# Shaping a nanobody against a Dabb family protein

The target is a Dabb family protein, and the site is a stretch of helix and loop where small nonpolar side chains lie among polar and charged ones. Covering nonpolar surface is favorable, but stripping water from a charged group is costly unless it finds a new partner. A binder, here a nanobody, has to manage both at once.

Target sequence: MIRHCVFVKFRADVTAAQKQAVYDSLNGLRDTIPGMVDAAFGPNISPEGKSKGYDDGFTMDFENAVARDVYLEDPGHKKAAGEMVSLLQDGGESVLVFDLEI

Starting nanobody: QVQLQESGGGLVQAGGSLRLSCAASGRIFDYTVMGWFRQAPGKEREFVAAVIWGSGKTYNADSVKGRFTISRDNAKNTVSLQMNSLKPEDTAVYYCAAYVVDRSRGKSELYWGQGTQVTVSS

This is the structural model for those sequences.
Amino acid sequence: MIRHCVFVKFRADVTAAQKQAVYDSLNGLRDTIPGMVDAAFGPNISPEGKSKGYDDGFTMDFENAVARDVYLEDPGHKKAAGEMVSLLQDGGESVLVFDLEI
Amino acid sequence: QVQLQESGGGLVQAGGSLRLSCAASGRIFDYTVMGWFRQAPGKEREFVAAVIWGSGKTYNADSVKGRFTISRDNAKNTVSLQMNSLKPEDTAVYYCAAYVVDRSRGKSELYWGQGTQVTVSS
Repeated sequence: MIRHCVFVKFRADVTAAQKQAVYDSLNGLRDTIPGMVDAAFGPNISPEGKSKGYDDGFTMDFENAVARDVYLEDPGHKKAAGEMVSLLQDGGESVLVFDLEI
Repeated sequence: QVQLQESGGGLVQAGGSLRLSCAASGRIFDYTVMGWFRQAPGKEREFVAAVIWGSGKTYNADSVKGRFTISRDNAKNTVSLQMNSLKPEDTAVYYCAAYVVDRSRGKSELYWGQGTQVTVSS
């Protein structure tokens, strides 16, 4: 199983509603992508002061690399990801991606 | 269990075409993903194309869009990859994959074929 972790730096003017709209679009893909088995979205709640500006993000669990790669190429994912990137401080440079085996 | 058999690889000149085929033995369900990955020497295996069995929805990596077309034949449990406008960069071993999802039993399994060599000469 693969845990796909995505952490981002939203601009200060981005509202909670704008964040939620992007998250809802991404979460809706669970209905169409085989092997997308879990997702969680929200703010970084770590108290350690080590977020490095990555104060929001999400995780998605995929059964395997085939499921993860189909998701990455999905037009719905690409649209939602583009919308998210438009809300970030420095576009794609404000995205950190970390995939791990679980 | 599912077994996958690839065919259709070979040597072709740049600009040419090949058609790969992958036949699945065993039970295939609507939520199954079948597709193709490739691995060039010294590189990691990369996604090429896939189809969701029940819906017929297809996916292609950006590097092959407009050149490669994946299709399925439900009666023969077969997926095919039509590869047009081939480039030397497409040279790789192409692997068929099937992510078989039995939602009624809550079971899933990933199967790989043995691979077929595609060589594109300049």

All structures and outcomes here are computed predictions, untested by experiment. Residues are numbered sequentially along each chain, without an antibody numbering scheme. Every swap is in the binder, and each mutant is built from and compared with the current lead, the best design so far.

## 1. A50W + L110I

A50 in CDR2 becomes a bulky tryptophan, and L110 in CDR3 becomes its beta-branched isomer. The starting nanobody cannot be placed reliably on the target, so neither has known contacts. The mutant is predicted to stick worse than the current lead. Its placement is also uncertain, leaving the loss unexplained.

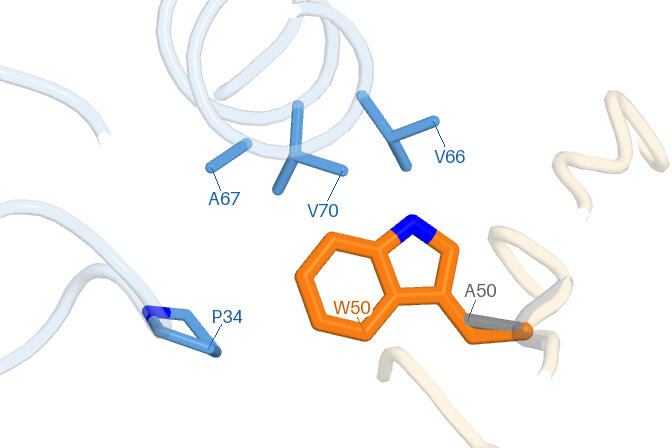
A50W near target P34, V66, A67 and V70, with the old binder laid onto the new pose, the old side chain gray, the new one orange and target residues blue. In every panel, a dashed line is a polar contact in that particular model; the text counts only contacts that most of the models share.

## 2. Y31V + K57R

Y31 in CDR1 trades its ring for a small branched side chain, while K57 in CDR2 keeps its charge as arginine. Neither has an assignable partner beforehand. The computed call is that binding is down. No dependable pose emerges to tell the swaps apart, and the starting design remains the current lead.

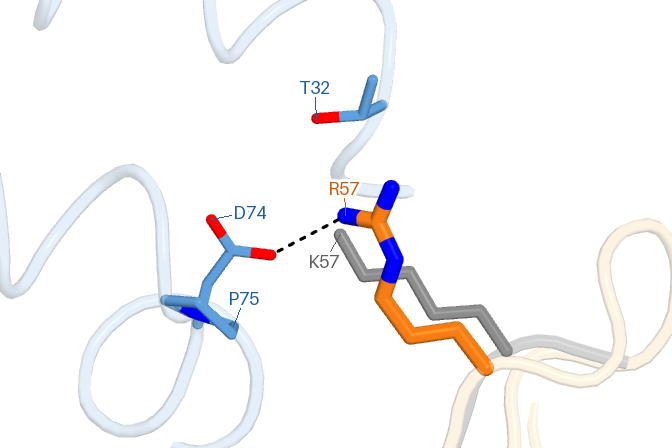
K57R beside target T32, D74 and P75.

## 3. S55D + Y99F

S55 in CDR2 gains a negative charge, and Y99 in CDR3 loses its hydroxyl, again with no earlier contacts to go on. Predicted binding comes out stronger, and both swaps carry forward.

The binder now takes a defined pose, with F99 against target P34, G35, E63, N64 and V66. D55 makes no lasting contact. That points toward F99, which may avoid the cost of burying a hydroxyl, though the pair does not isolate it.

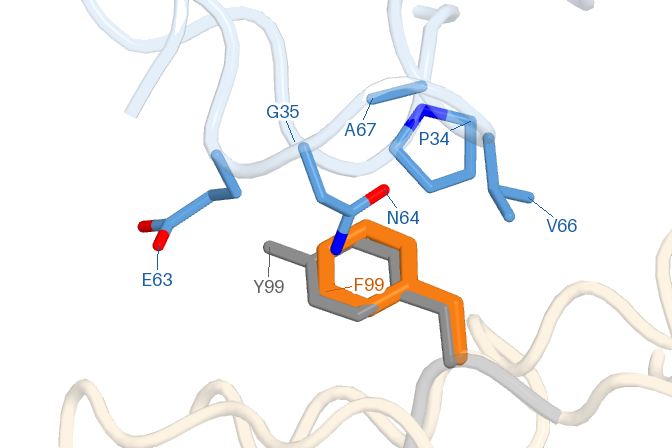
Y99F among target P34, G35, E63, N64, V66 and A67.

## 4. V33L + Y59Q

V33 in CDR1 rests on target P34 and V66, and Y59 in CDR2 lies over target V70, E73 and D74. Swapping in leucine and glutamine likely makes a tighter binder, and this mutant becomes the current lead.

L33 reaches target P34, A67 and V70, while Q59 keeps the tyrosine's neighbors and adds a hydrogen bond to D74. Binder F47 also meets target V70, although binder K57 loses a salt bridge to D74. Better nonpolar fit and an amide partner for the acid may together outweigh that loss.

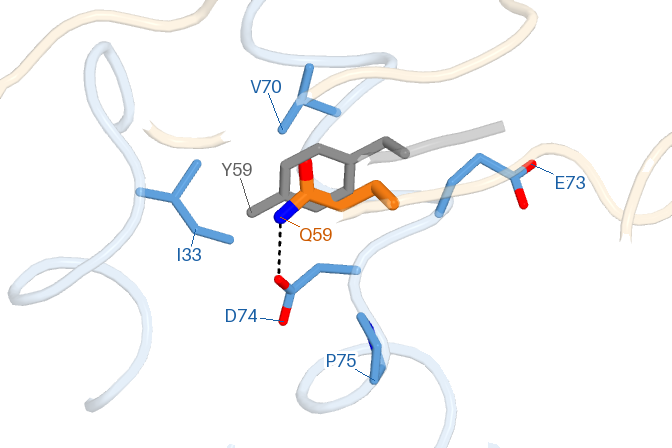
Y59Q facing target V70, E73, D74 and P75.

## 5. T32Y

Binder T32 in CDR1, which only grazes target P34, becomes tyrosine. This mutant is one to drop, with far worse predicted binding. The pose is no longer reliable. The ring may crowd CDR1 and displace its neighbors, but there are no contacts to confirm this.

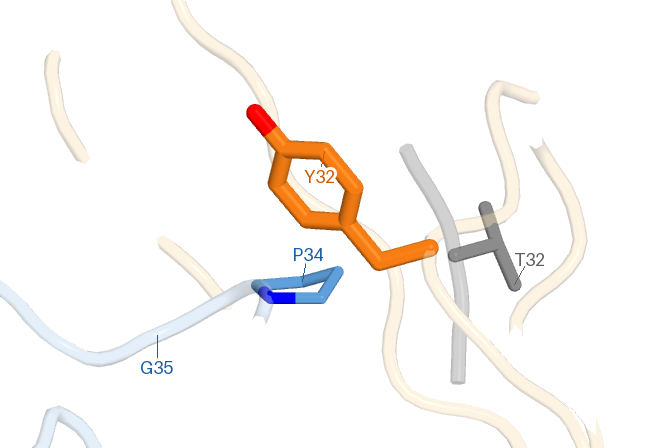
T32Y near target P34 and G35, with the mutant laid onto the earlier design's pose.

## 6. Y31S + Q59Y

Binder Y31 leans on target P34, and Q59 hydrogen-bonds to target D74. With serine and tyrosine in their places, the binder is expected to hold less well than the current lead.

S31 hardly reaches P34, and Y59 covers the same patch as glutamine without the hydrogen bond. Binder K57 regains its salt bridge to D74, but L33 loses target A67. Either swap could account for the decline.

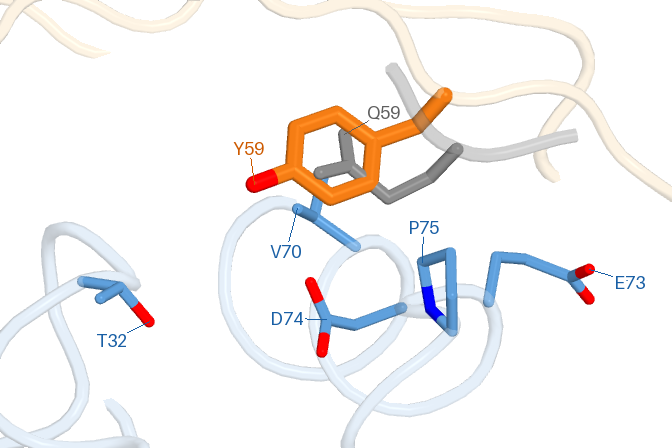
Q59Y alongside target V70, E73, D74 and P75.

## 7. Y31D + L33V

Binder Y31, on target P34, becomes an acid, and L33, spanning target P34, A67 and V70, shortens to valine. The prediction is that binding falls sharply, and the pose dissolves. Valine supports a defined pose in mutant 3, so a carboxylate beside the nonpolar proline is a plausible added burden, though its share is unknown.

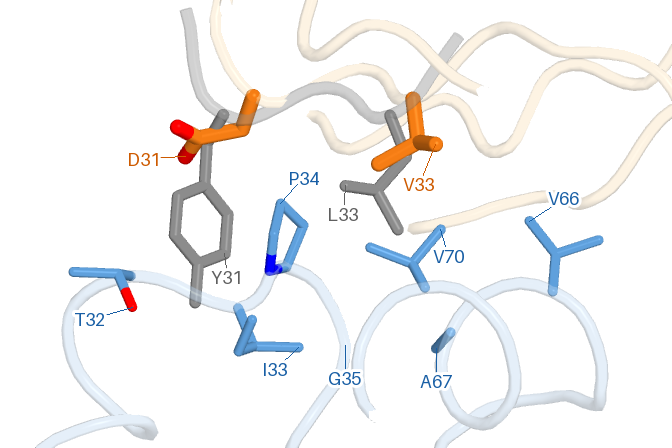
Y31D + L33V with target P34, V66, A67 and V70.

## 8. F99S + S108K

In CDR3, F99 covers target P34, G35, E63 and N64, and S108 hydrogen-bonds to E63. With serine at 99 and lysine at 108, modelled binding comes out far weaker. The mutant has no trustworthy placement. Removing the ring probably leaves a gap, and lysine, despite its complementary charge, may be too long to replace the serine's hydrogen bond.

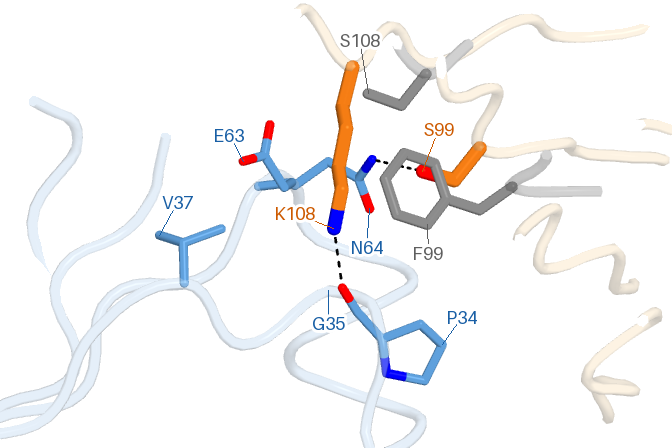
F99S + S108K near target P34, G35, E63 and N64.

## 9. L110F

L110 in CDR3 sits against target N64 and V66. Phenylalanine here likely makes a much looser binder than the current lead, and no clear pose survives. Both side chains are hydrophobic, so the trouble is probably shape, with a broad, rigid ring unable to settle where leucine fits.

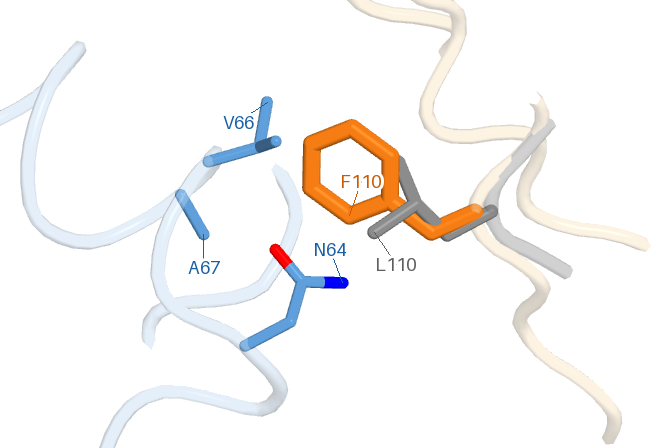
L110F beside target N64, V66 and A67, with the mutant laid onto the earlier design's pose.

## 10. L33F + T58W

Aromatic rings replace binder L33, which bridges target P34, A67 and V70, and CDR2 residue T58, which just brushes target P75. The mutant is discarded, as it is predicted to bind far worse. It cannot be positioned with confidence. Crowding at 33 or distortion of CDR2 could be responsible.

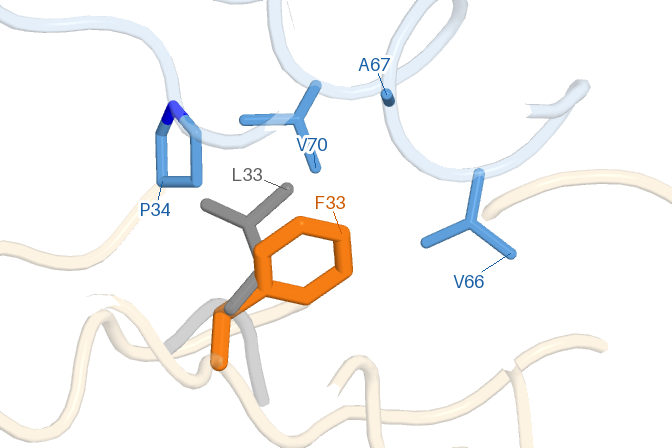
L33F among target P34, V66, A67 and V70.

## 11. K57R

Binder K57 has no persistent target contact in the current lead. Bearing arginine instead, the binder is predicted to stick better, and the swap carries forward.

R57 forms a salt bridge with target D74 and a hydrogen bond with target T32, while binder Y31 gains a hydrogen bond to the backbone of target R30. The broad guanidinium group seems able to link partners that lysine misses. The same swap is part of the loss in mutant 2, but there it comes with Y31V and lacks an established pose.

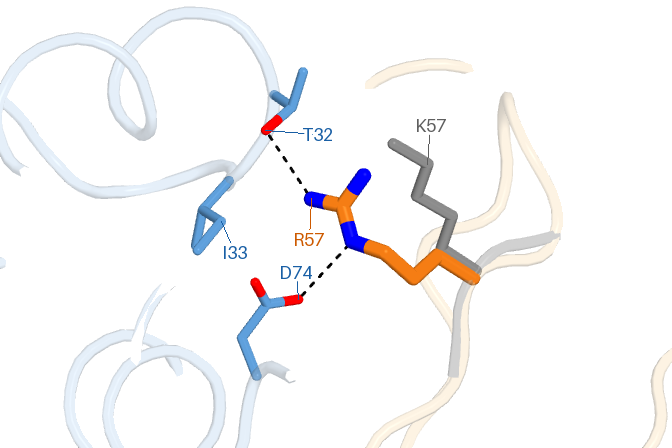
K57R with target T32, I33 and D74.

## 12. Y31H + D55S

Binder Y31 lies against target I33 and P34 and hydrogen-bonds to the target backbone at R30 and I33, while D55 has no stable partner. For histidine and serine in their places, the computed call is that binding is up, making this the current lead.

H31 keeps only P34, and S55 remains unengaged. Binder I52 and R57 now press against target T32, although R57 gives up its hydrogen bond there. A smaller ring may let CDR2 settle closer, or shedding a negative charge may suit this acid-rich site.

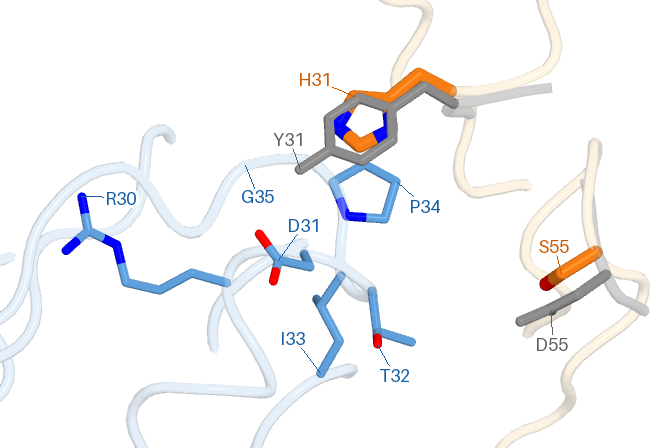
Y31H + D55S along the target stretch from R30 to G35.

## 13. L33Y + I52N

Binder L33 contacts target P34, A67 and V70, and I52 in CDR2 covers target T32, I33 and P34. With tyrosine and asparagine there, predicted binding is far weaker and the pose becomes uncertain. Both swaps bring polar groups into largely nonpolar contacts, which is probably costly, and tyrosine adds bulk too.

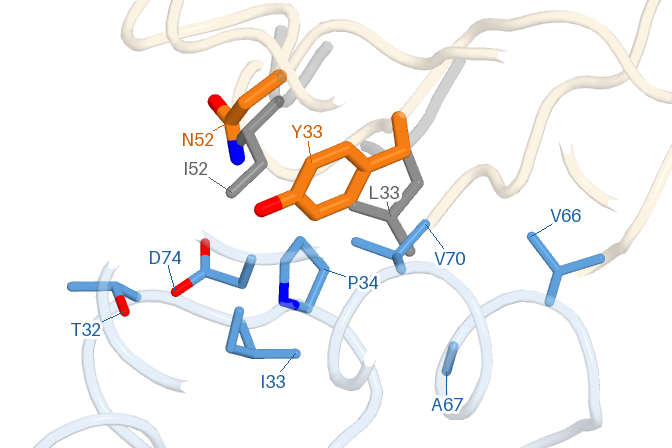
L33Y + I52N near target T32, I33, P34, A67 and V70.

## 14. L33M + F99Y

Binder L33 and F99 both touch target P34; one becomes a flexible methionine and the other regains its hydroxyl. The pair likely makes a far looser binder, with no settled pose. Every design carrying Y99 has lacked one, which suggests that the hydroxyl is unwelcome, though methionine may contribute.

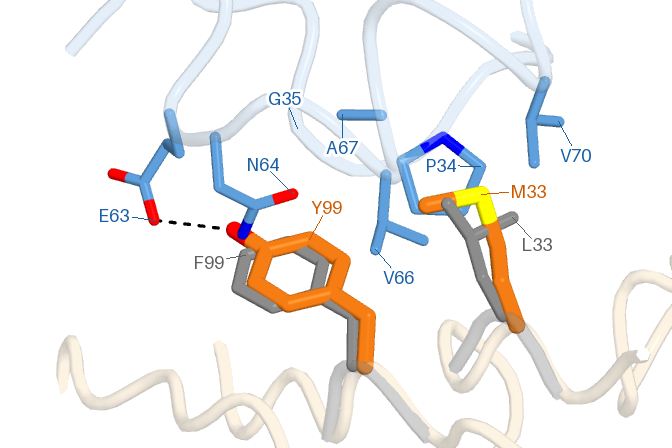
L33M + F99Y with target P34, G35, E63, N64, A67 and V70.

## 15. T58G

Binder T58, in only glancing contact with target P75, loses its side chain. This mutant is dropped, with much poorer computed binding.

G58 still skims P75, but binder I52 loses target T32 and I33, and R57 no longer rests on target T32. Threonine favors extended strands whereas glycine is flexible, so T58 probably braces CDR2 for its neighbors.

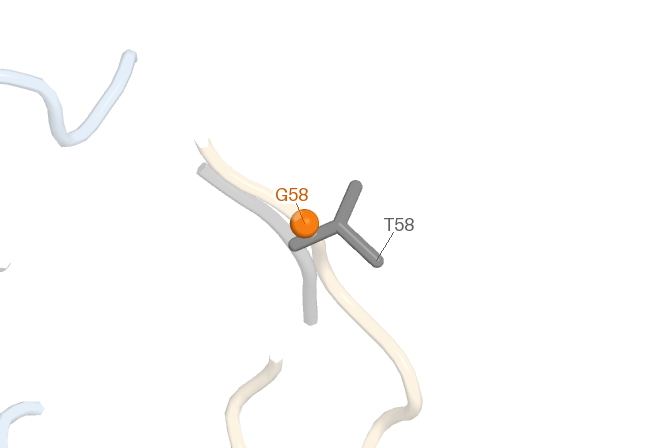
T58G, with no target residue close enough to be drawn.

## 16. H31Y + R57K

Binder H31 sits on target P34, while R57 touches target T32 and pairs with D74. Returned to tyrosine and lysine, the binder is expected to stick worse than the current lead.

Y31 keeps P34 and adds a hydrogen bond to the backbone of target D31. However, K57 finds no steady partner, and binder I52 loses target T32. Together with mutant 11, this suggests that arginine's contacts outweigh the extra backbone bond.

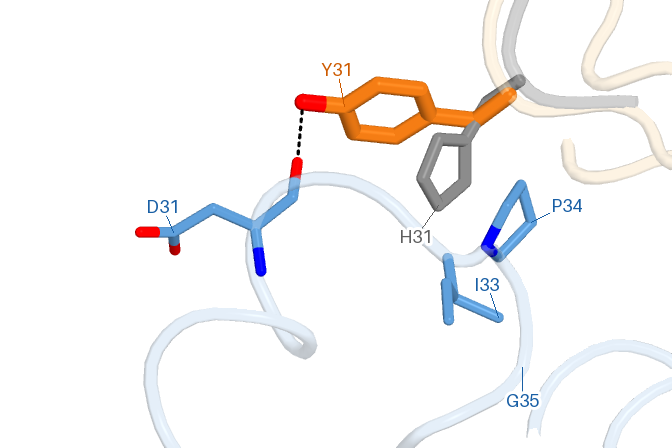
H31Y next to target D31, I33, P34 and G35.

## 17. Q59Y

Binder Q59, lying across target V70, E73 and D74 and hydrogen-bonded to D74, returns to tyrosine on its own. The predicted call is that binding is far down.

Y59 keeps those neighbors but loses the hydrogen bond. Binder L33 shifts from target A67 to V66, and I52 loses target T32 and I33. Glutamine appears both to satisfy the acid and to leave room for the neighboring side chains to seat.

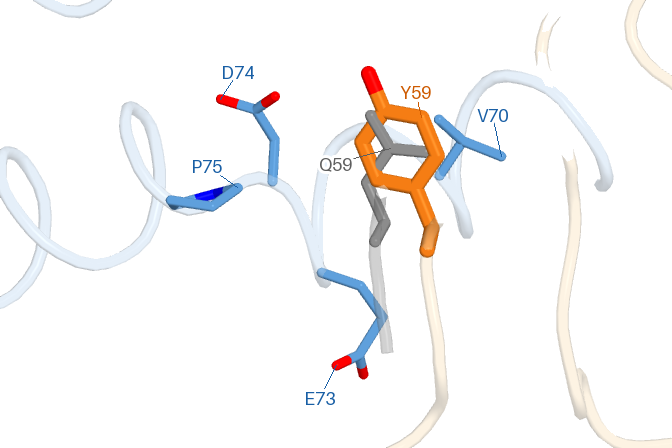
Q59Y over target V70, E73, D74 and P75.

## What the target wants

The best design overall is mutant 12, predicted to bind far better than the start and with a confidently modelled interface. It carries Y31H + V33L + K57R + Y59Q + Y99F, with position 55 back at serine.

Final sequence: QVQLQESGGGLVQAGGSLRLSCAASGRIFDHTLMGWFRQAPGKEREFVAAVIWGSGRTQNADSVKGRFTISRDNAKNTVSLQMNSLKPEDTAVYYCAAFVVDRSRGKSELYWGQGTQVTVSS

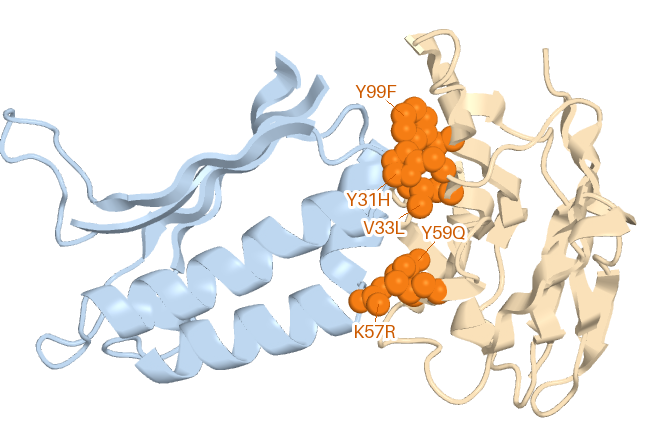
The whole final complex, with the target pale blue, the binder pale orange and side chains that differ from the start as orange spheres.

The predictions favor a closely fitted, mostly nonpolar cover for target P34, V66, A67 and V70. Binder H31, L33, I52 and F99 surround the proline, while L33, L110 and framework residues F37, F47 and W112 lie along the target helix. The favored side chains are leucine at 33 and 110, an aliphatic group at 52 and a ring without a hydroxyl at 99. Position 31 does best with a ring. Among these, only 110 is probed by a single swap.

Around that core, the predictions favor specific partners for the target's charges. Binder R57 and Q59, each supported by a single swap, engage target D74. Binder S108 hydrogen-bonds to target E63, and framework N60 and D62 hold target K78, although D62 also lies near the like charge of target E73.

The predictions argue against aromatic bulk at binder positions 32, 33, 59 and 110, and, less directly, against polar replacements at 52 and 99 or an acid at 31. They also favor keeping binder T32 and T58, which hardly touch the target yet lose heavily in every mutant that replaces them.